Nanobody mutations against FabZ from Neorickettsia

Target, the 3-hydroxyacyl-[acyl-carrier-protein] dehydratase FabZ: MGAGDVLLSREEIKKRIPHRDPFLFLDEVVKIDRESQSIVCRWKPASNAWFFQGHFPGFPITPGVLLIEALAQAAGVYAMMTVEEKYHKKPFFFASIEKAKFKKPVLPDTQLLLNATLLKKSMNFWKFEAGAYIADELCVEATIMATIQSE

Starting nanobody: QVQLQESGGGLVQPGGSLRLSCAASGFTASLTQLGWFRQAPGKEREFVAASSRSGGSTNYADSVKGRFTISTDNAKNTVYLQMNSLNSGDTAVYYCAARHAIKDVSSGLSSYTYWGQGTQVTVSS

Here is the predicted structure of the unmutated complex.
Amino acid sequence: MGAGDVLLSREEIKKRIPHRDPFLFLDEVVKIDRESQSIVCRWKPASNAWFFQGHFPGFPITPGVLLIEALAQAAGVYAMMTVEEKYHKKPFFFASIEKAKFKKPVLPDTQLLLNATLLKKSMNFWKFEAGAYIADELCVEATIMATIQSE
Amino acid sequence: QVQLQESGGGLVQPGGSLRLSCAASGFTASLTQLGWFRQAPGKEREFVAASSRSGGSTNYADSVKGRFTISTDNAKNTVYLQMNSLNSGDTAVYYCAARHAIKDVSSGLSSYTYWGQGTQVTVSS
Repeated sequence: MGAGDVLLSREEIKKRIPHRDPFLFLDEVVKIDRESQSIVCRWKPASNAWFFQGHFPGFPITPGVLLIEALAQAAGVYAMMTVEEKYHKKPFFFASIEKAKFKKPVLPDTQLLLNATLLKKSMNFWKFEAGAYIADELCVEATIMATIQSE
Repeated sequence: QVQLQESGGGLVQPGGSLRLSCAASGFTASLTQLGWFRQAPGKEREFVAASSRSGGSTNYADSVKGRFTISTDNAKNTVYLQMNSLNSGDTAVYYCAARHAIKDVSSGLSSYTYWGQGTQVTVSS
């Protein structure tokens, strides 16, 4: 599979994480790299998405917190690819969000690449460095720690 | 923009040890993997070792397995190469390299995007 090809469709993503519309912010996975322990997903926030109605009337901008959520969903897909299928679709909870920076606004219909790179895994906790990109330009970054619900 | 700075090179006797460091600065959130390459005079640059950011995935060239150890310190954005049991075949300029999070998706090719200036390691026999 060449770079940029769809590795997992939106329907295949739904088999790995429990998120659903209107709170699924991944369109497809385009890379899973075991050597770098990283994932790249695509998301294009559609101009008719619910959150643009109130954020902000007259000048729609993708909410920064939803960009962080999208990054966490990308990290969740990676984490779920490393565990047994019986854990798929279990809730993936934030433990912390650190060093979040919002460098450029993301307008409607902007194609994003969403990366998550594993920094540390300890038992059922994963720590990722994550970033959202417009082309090659980083627009949002954060360090995300999360866990899969075991009980 | 990312900058990589190597240090720790030098002159060492056969059988000796050195520890190389590579500090990444600037836009380091974009990096997924850090590694080391080397180039001896008149030879092509060759892969030495690479590590994921977590340290959970490491790879080594066959010629250095068991002698070299790569490790990472994400708090300092630094990767290390511990080189033990050095021999004359290890004499080279050692380069730190790093992969960008998304550039190989956009280019269609896996490659190291960022490179340091190199540090000389000389094993005198």

The site lay mostly on the target's strands. The nanobody's CDR1 sat near target Glu129, Glu141 and Thr117, CDR2 met target Glu35, Ser36, Gln37 and Leu119, and CDR3 reached across target Val30, Lys31, Asp33, Val40, Leu113 and Tyr133. Numbering is sequential along each chain, without an antibody scheme.

All structures and outcomes here were computed, and none was measured. Each trial mutated the reference, meaning the best nanobody so far, and was compared with it.

Trial 1 made Phe27Ile and Ile102Leu, and predicted affinity decreased sharply. In CDR1, Phe27 had only grazed target Lys103, whereas Ile102 in CDR3 had nestled against target Val40, Leu113, Tyr133 and Asp136. The variant could not be placed reliably. Leucine branches farther from the backbone than isoleucine and may have fitted that largely hydrophobic patch poorly, although either mutation could have been responsible.

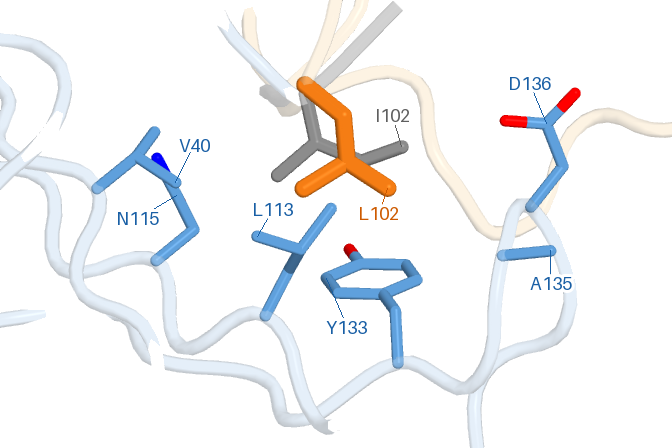
Ile102Leu near target Val40, Leu113 and Tyr133, with the old side chain gray, the new one orange and target residues blue, as in all close-ups. Throughout, dashed lines are the polar contacts of just the one model drawn; the text counts only contacts that most of the models share.

Trial 2 paired Gly56Ser with Ala101Pro, and the modelled interaction got stronger. In CDR2, Gly56 had hardly reached target Gln37, but the serine hydrogen-bonded to it. Pro101 kept alanine's contact with target Asn115 and added one with target Tyr133. A new polar contact and a stiffer CDR3 were both plausible contributors. This variant became the reference.

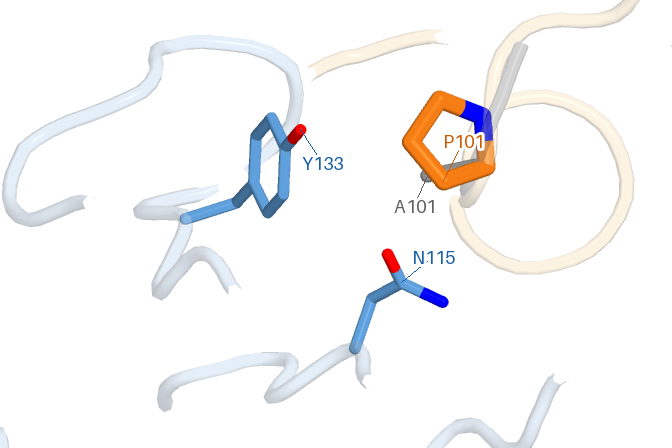
Ala101Pro beside target Asn115 and Tyr133.

In trial 3, Ala29Phe and Ile102Arg were computed to be highly unfavorable. Ala29 had rested against target Glu129, and Ile102 against target Val40, Leu113 and Tyr133. No dependable binding geometry emerged. An aromatic ring may have crowded CDR1, and arginine would have brought a charge onto a nonpolar surface.

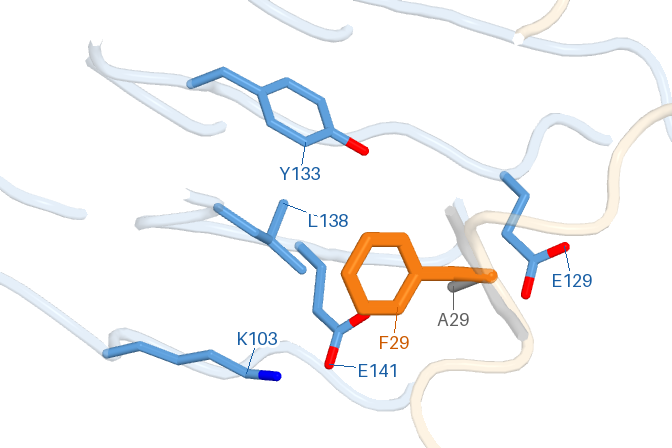
Ala29Phe, overlaid on the earlier design's pose, near target Glu129, Tyr133 and Glu141.

Trial 4 introduced Ser56Asp and Ser57Ala, with a strongly negative predicted effect. Ser56 had hydrogen-bonded to target Gln37, and Ser57 to the backbone of target Glu35. The new arrangement was uncertain, but alanine has no hydroxyl to offer, and aspartate would have added negative charge in the neighborhood of that glutamate.

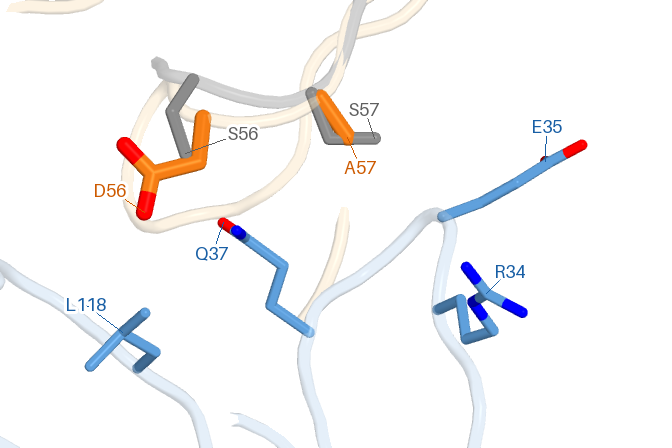
Ser56Asp and Ser57Ala, overlaid on the earlier design's pose, near target Glu35 and Gln37.

For trial 5, Arg53Tyr and Val105Glu were predicted to diminish binding greatly. Arg53 in CDR2 had lain along target Thr117 and Leu119 and formed a salt bridge with target Glu129. Val105 in CDR3 had touched target Val30, Lys31 and Leu113. The variant found no convincing fit, perhaps because tyrosine could not replace the charge pair, or because glutamate suited the nonpolar contacts badly.

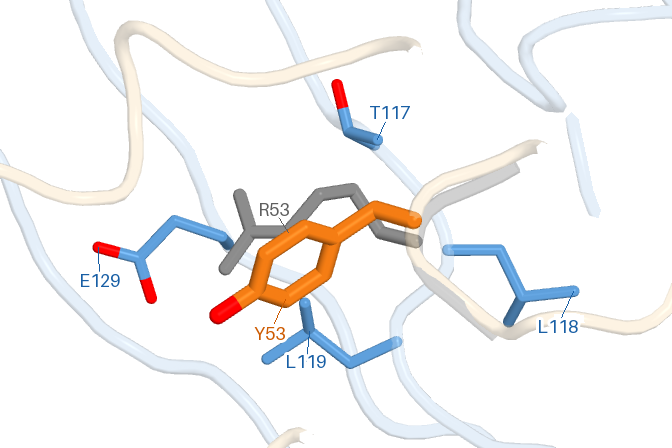
Arg53Tyr near target Thr117, Leu119 and Glu129.

Trial 6 combined Phe27Val and Asn59Arg, and predicted affinity increased. Val27 remained peripheral, brushing target Lys103, Leu138 and Glu141. At the end of CDR2, Asn59 had scarcely met target Glu35, while arginine lay against it and formed a salt bridge. Nanobody Gln33 also gained contact with that glutamate, and nanobody Thr32 traded close packing against target Ser38 and Thr117 for a hydrogen bond to Thr117. The gain could not be assigned to one mutation, and both were carried forward in the new reference.

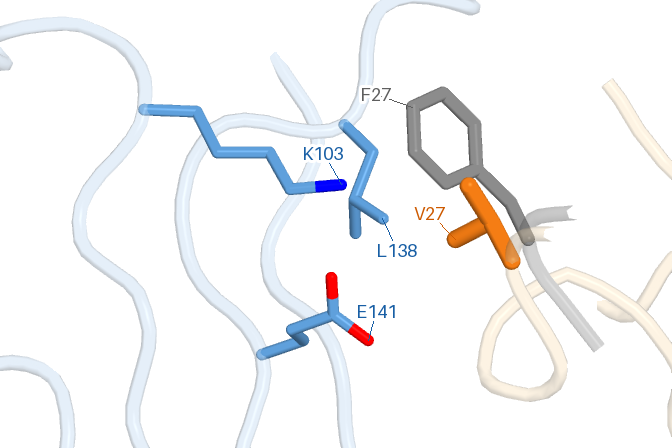
Phe27Val near target Lys103, Leu138 and Glu141.

With Ala29Gly and Pro101Val in trial 7, the modelled interaction became much weaker. Ala29 had fitted against target Glu129 and Glu141, its backbone hydrogen-bonding to target Glu129 and Tyr133. Pro101 had touched target Asn115 and Tyr133, with a backbone hydrogen bond to target Lys31. The variant's position was unresolved. Both mutations allow more backbone freedom, which may have loosened these contacts.

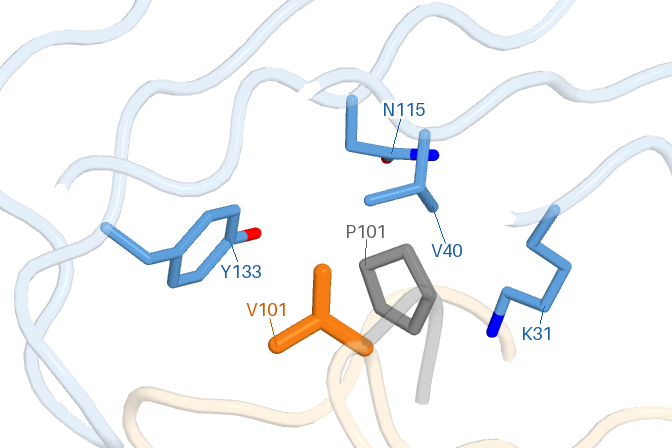
Pro101Val near target Lys31, Asn115 and Tyr133.

Trial 8 tested Thr28Asn and Ala29Leu, and the predicted effect was a large loss of affinity. Thr28 had hydrogen-bonded to target Glu129, right beside the close approach of Ala29. No trustworthy complex resulted. Asparagine may have missed the hydroxyl's geometry, and leucine, like phenylalanine earlier, may have been too large for position 29.

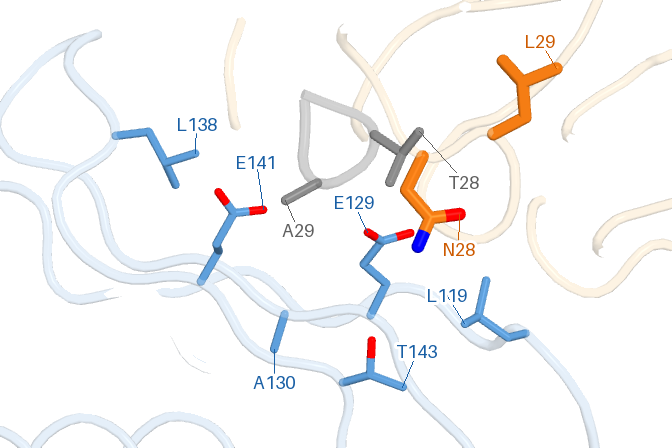
Thr28Asn and Ala29Leu, overlaid on the earlier design's pose, near target Glu129, Leu138 and Glu141.

Trial 9 made Arg99Lys and Asp104Phe in CDR3, leaving predicted affinity essentially unchanged. Arg99 had formed a salt bridge with target Asp33 while sitting near the like charge of target Lys31, and lysine kept no stable contact. Phe104 gave up aspartate's salt bridge to target Lys31 but lay against target Val30, Lys31 and Val40. Nanobody Pro101 lost its backbone bond to target Lys31, and nanobody Val105 lost contact with target Val30 and Lys31. New hydrophobic contact and relief of repulsion may have offset the losses. The reference stayed.

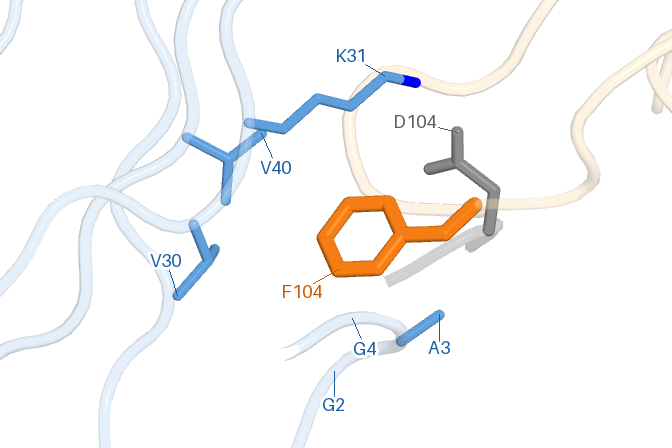
Asp104Phe near target Val30, Lys31 and Val40.

In trial 10, Ala29Thr and Ser30Asn were predicted to boost binding. Thr29 kept alanine's contacts with target Glu129 and Glu141 and the backbone bond to target Tyr133, though not the one to Glu129. It also reached target Leu138 and hydrogen-bonded to Glu141. Nanobody Ser30 had only skimmed target Tyr133 and Leu138, whereas asparagine hydrogen-bonded to the tyrosine. Compact hydrogen-bonding side chains appeared to suit this polar surface, and the pair became part of the reference.

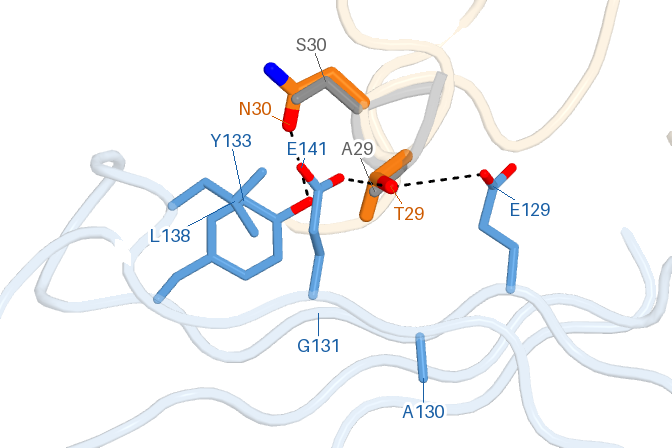
Ala29Thr and Ser30Asn near target Glu129, Tyr133, Leu138 and Glu141.

Trial 11 brought Thr29Ser and His100Arg, and predicted affinity fell steeply. Thr29 had sat among target Glu129, Leu138 and Glu141, and His100 in CDR3 had leaned on target Tyr133. The model gave no clear placement. Serine keeps the hydroxyl but loses a methyl group, and arginine replaces a compact ring with a long charged chain. Since the small alanine had served at position 29, His100Arg was a reasonable suspect, though it was not tested alone.

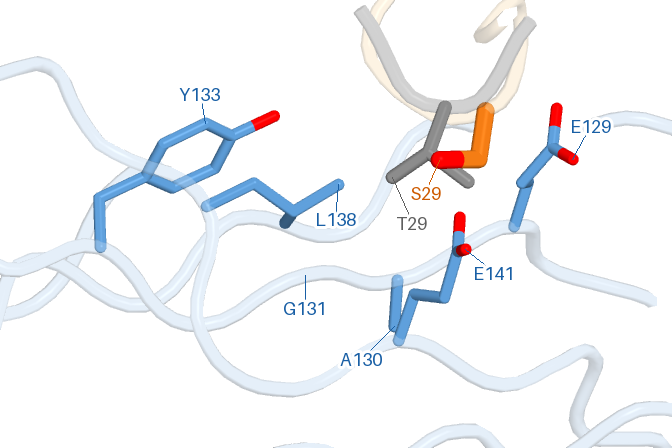
Thr29Ser, overlaid on the earlier design's pose, near target Glu129, Leu138 and Glu141.

Trial 12 made Gln33Ala and Arg59Asn, and the computed effect was about neutral. Nanobody Gln33 had hydrogen-bonded to target Glu35 and touched target Ser36, and alanine kept only the serine contact. Asn59 lost the salt bridge to target Glu35, while nanobody Ser57 gained a hydrogen bond to the backbone of target Arg34. The lost contacts with this loop glutamate thus seemed replaceable, which cautioned against crediting Arg59 for trial 6. The reference was retained.

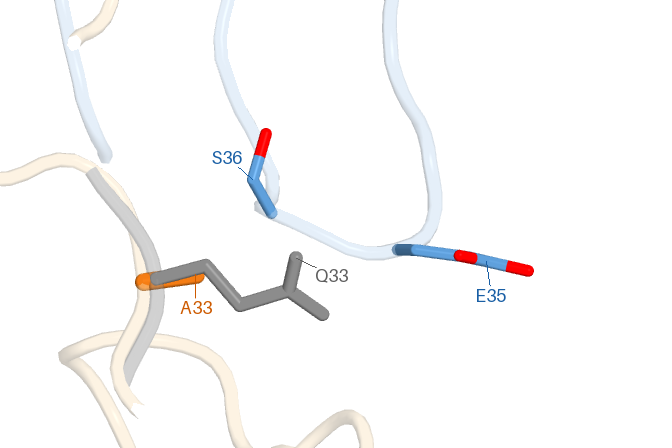
Gln33Ala beside target Glu35 and Ser36.

Ser52Tyr and Ser56Tyr, in trial 13, made the modelled interaction far weaker. Both serines had hydrogen-bonded to target Gln37, with Ser52 also tucked against target Ser36. The variant settled into no reliable orientation. Tyrosine retains a hydroxyl but holds it beyond a bulky ring, probably too far out for such a close approach.

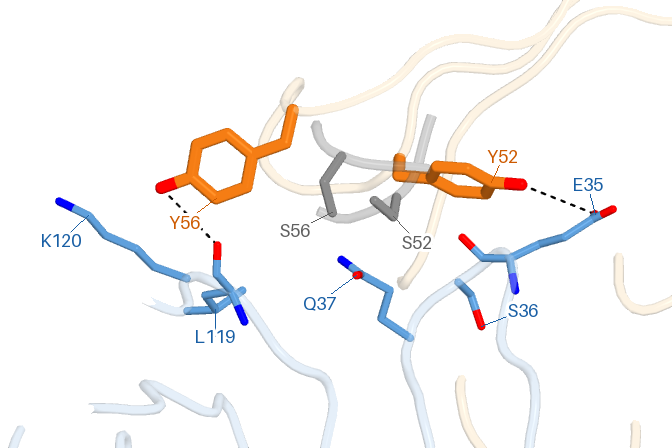
Ser52Tyr and Ser56Tyr near target Glu35, Ser36 and Gln37.

Trial 14 joined Ser54Phe with Gly108Ser and was computed to be very unfavorable. Ser54 in CDR2 had hydrogen-bonded to target Gln37 and touched target Leu119, while Gly108 in CDR3 had no lasting target contact. The resulting complex was poorly defined. Phenylalanine would have removed the hydrogen bond and added bulk, although losing the glycine could also have altered the loop's shape.

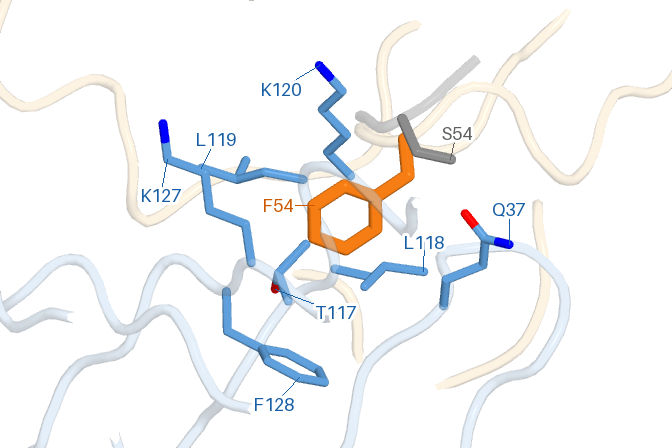
Ser54Phe, overlaid on the earlier design's pose, near target Gln37, Leu118 and Leu119.

In trial 15, Ser54Asp and Ile102Leu decreased predicted affinity by a wide margin. The contacts of Ser54 with target Gln37 and Leu119, and of Ile102 with target Val40, Leu113 and Tyr133, gave way to an uncertain fit. A charge beside the target leucine may have been costly. Ile102Leu had also featured in trial 1, which strengthened the suspicion that shape mattered there, without isolating it.

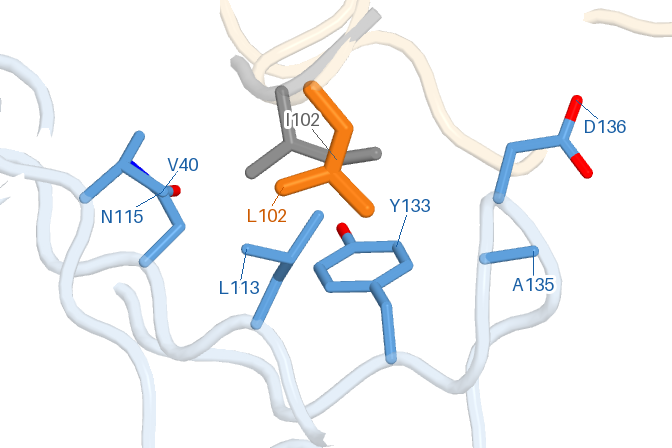
Ile102Leu near target Val40, Leu113 and Tyr133.

Trial 16 made Ser52Thr and Ser54Arg, and the predicted effect was severely negative. Both serines had been hydrogen-bond partners of target Gln37, and the variant could not be positioned with confidence. Threonine adds only a methyl group, but arginine is far longer. Aromatic, acidic and basic replacements at position 54 had each accompanied large predicted losses, consistent with a need for something small and neutral.

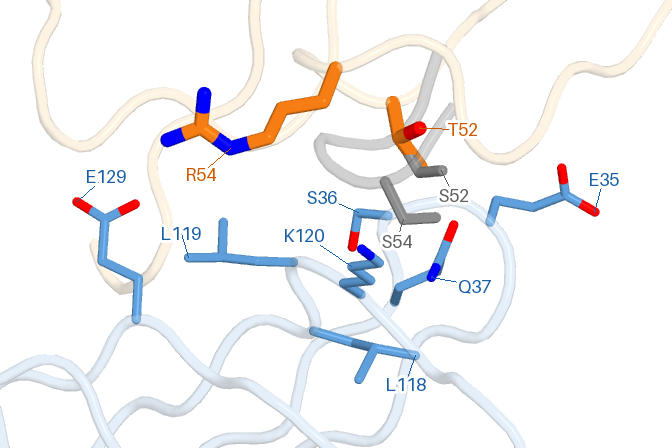
Ser52Thr and Ser54Arg near target Ser36, Gln37 and Leu119.

Trial 17 paired Arg59Asn with Pro101Trp, which was predicted to diminish binding heavily. Arg59 had formed its salt bridge with target Glu35, and Pro101 had touched target Asn115 and made a backbone bond to target Lys31. No credible binding mode remained. Because Arg59Asn had been tolerated in trial 12, tryptophan was the likelier cause, presumably too bulky for a position that had accepted alanine and proline.

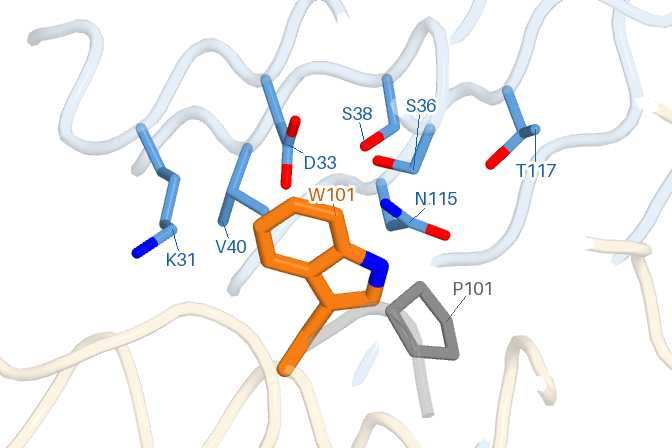
Pro101Trp near target Lys31, Val40 and Asn115.

The best design overall came from trial 10 and carried Phe27Val, Ala29Thr, Ser30Asn, Gly56Ser, Asn59Arg and Ala101Pro. Its predicted binding was far stronger than that of the start, and its interface was modelled with confidence.

Final nanobody: QVQLQESGGGLVQPGGSLRLSCAASGVTTNLTQLGWFRQAPGKEREFVAASSRSGSSTRYADSVKGRFTISTDNAKNTVYLQMNSLNSGDTAVYYCAARHPIKDVSSGLSSYTYWGQGTQVTVSS

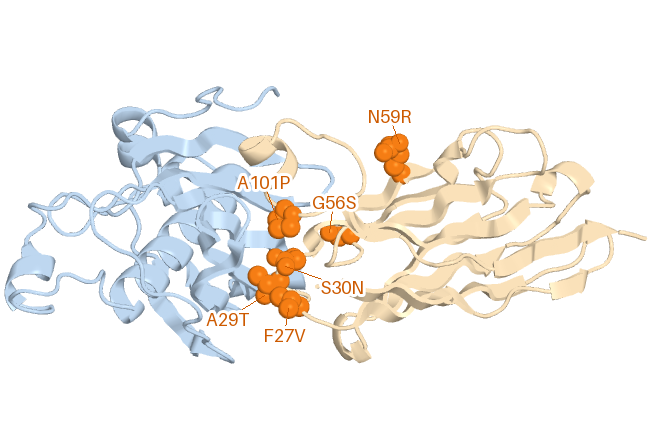
The whole final complex, with the target pale blue, the nanobody pale orange and side chains that differ from the start as orange spheres.

For this target, the predictions favored compact side chains at close contacts, though mutations always came in pairs and individual roles remained inferences. In CDR1, they favored the hydrogen-bonding Thr28, Thr29 and Asn30 against target Glu129, Glu141 and Tyr133. In CDR2, they favored serines at 52, 54, 56 and 57 around target Gln37 and the Glu35 backbone, with Arg53 pairing with target Glu129. In CDR3, they favored His100 against target Tyr133, a small, rigid Pro101, and the branched hydrophobic Ile102 and Val105 over the patch formed by target Val30, Val40 and Leu113.

The salt bridges from nanobody positions 59, 99 and 104 looked more negotiable. The changes to avoid, by these predictions, were bulk at 29 or 101, added flexibility at those positions, large or charged replacements for the CDR2 serines, loss of Arg53, charge at 102 or 105, and probably even leucine in place of Ile102.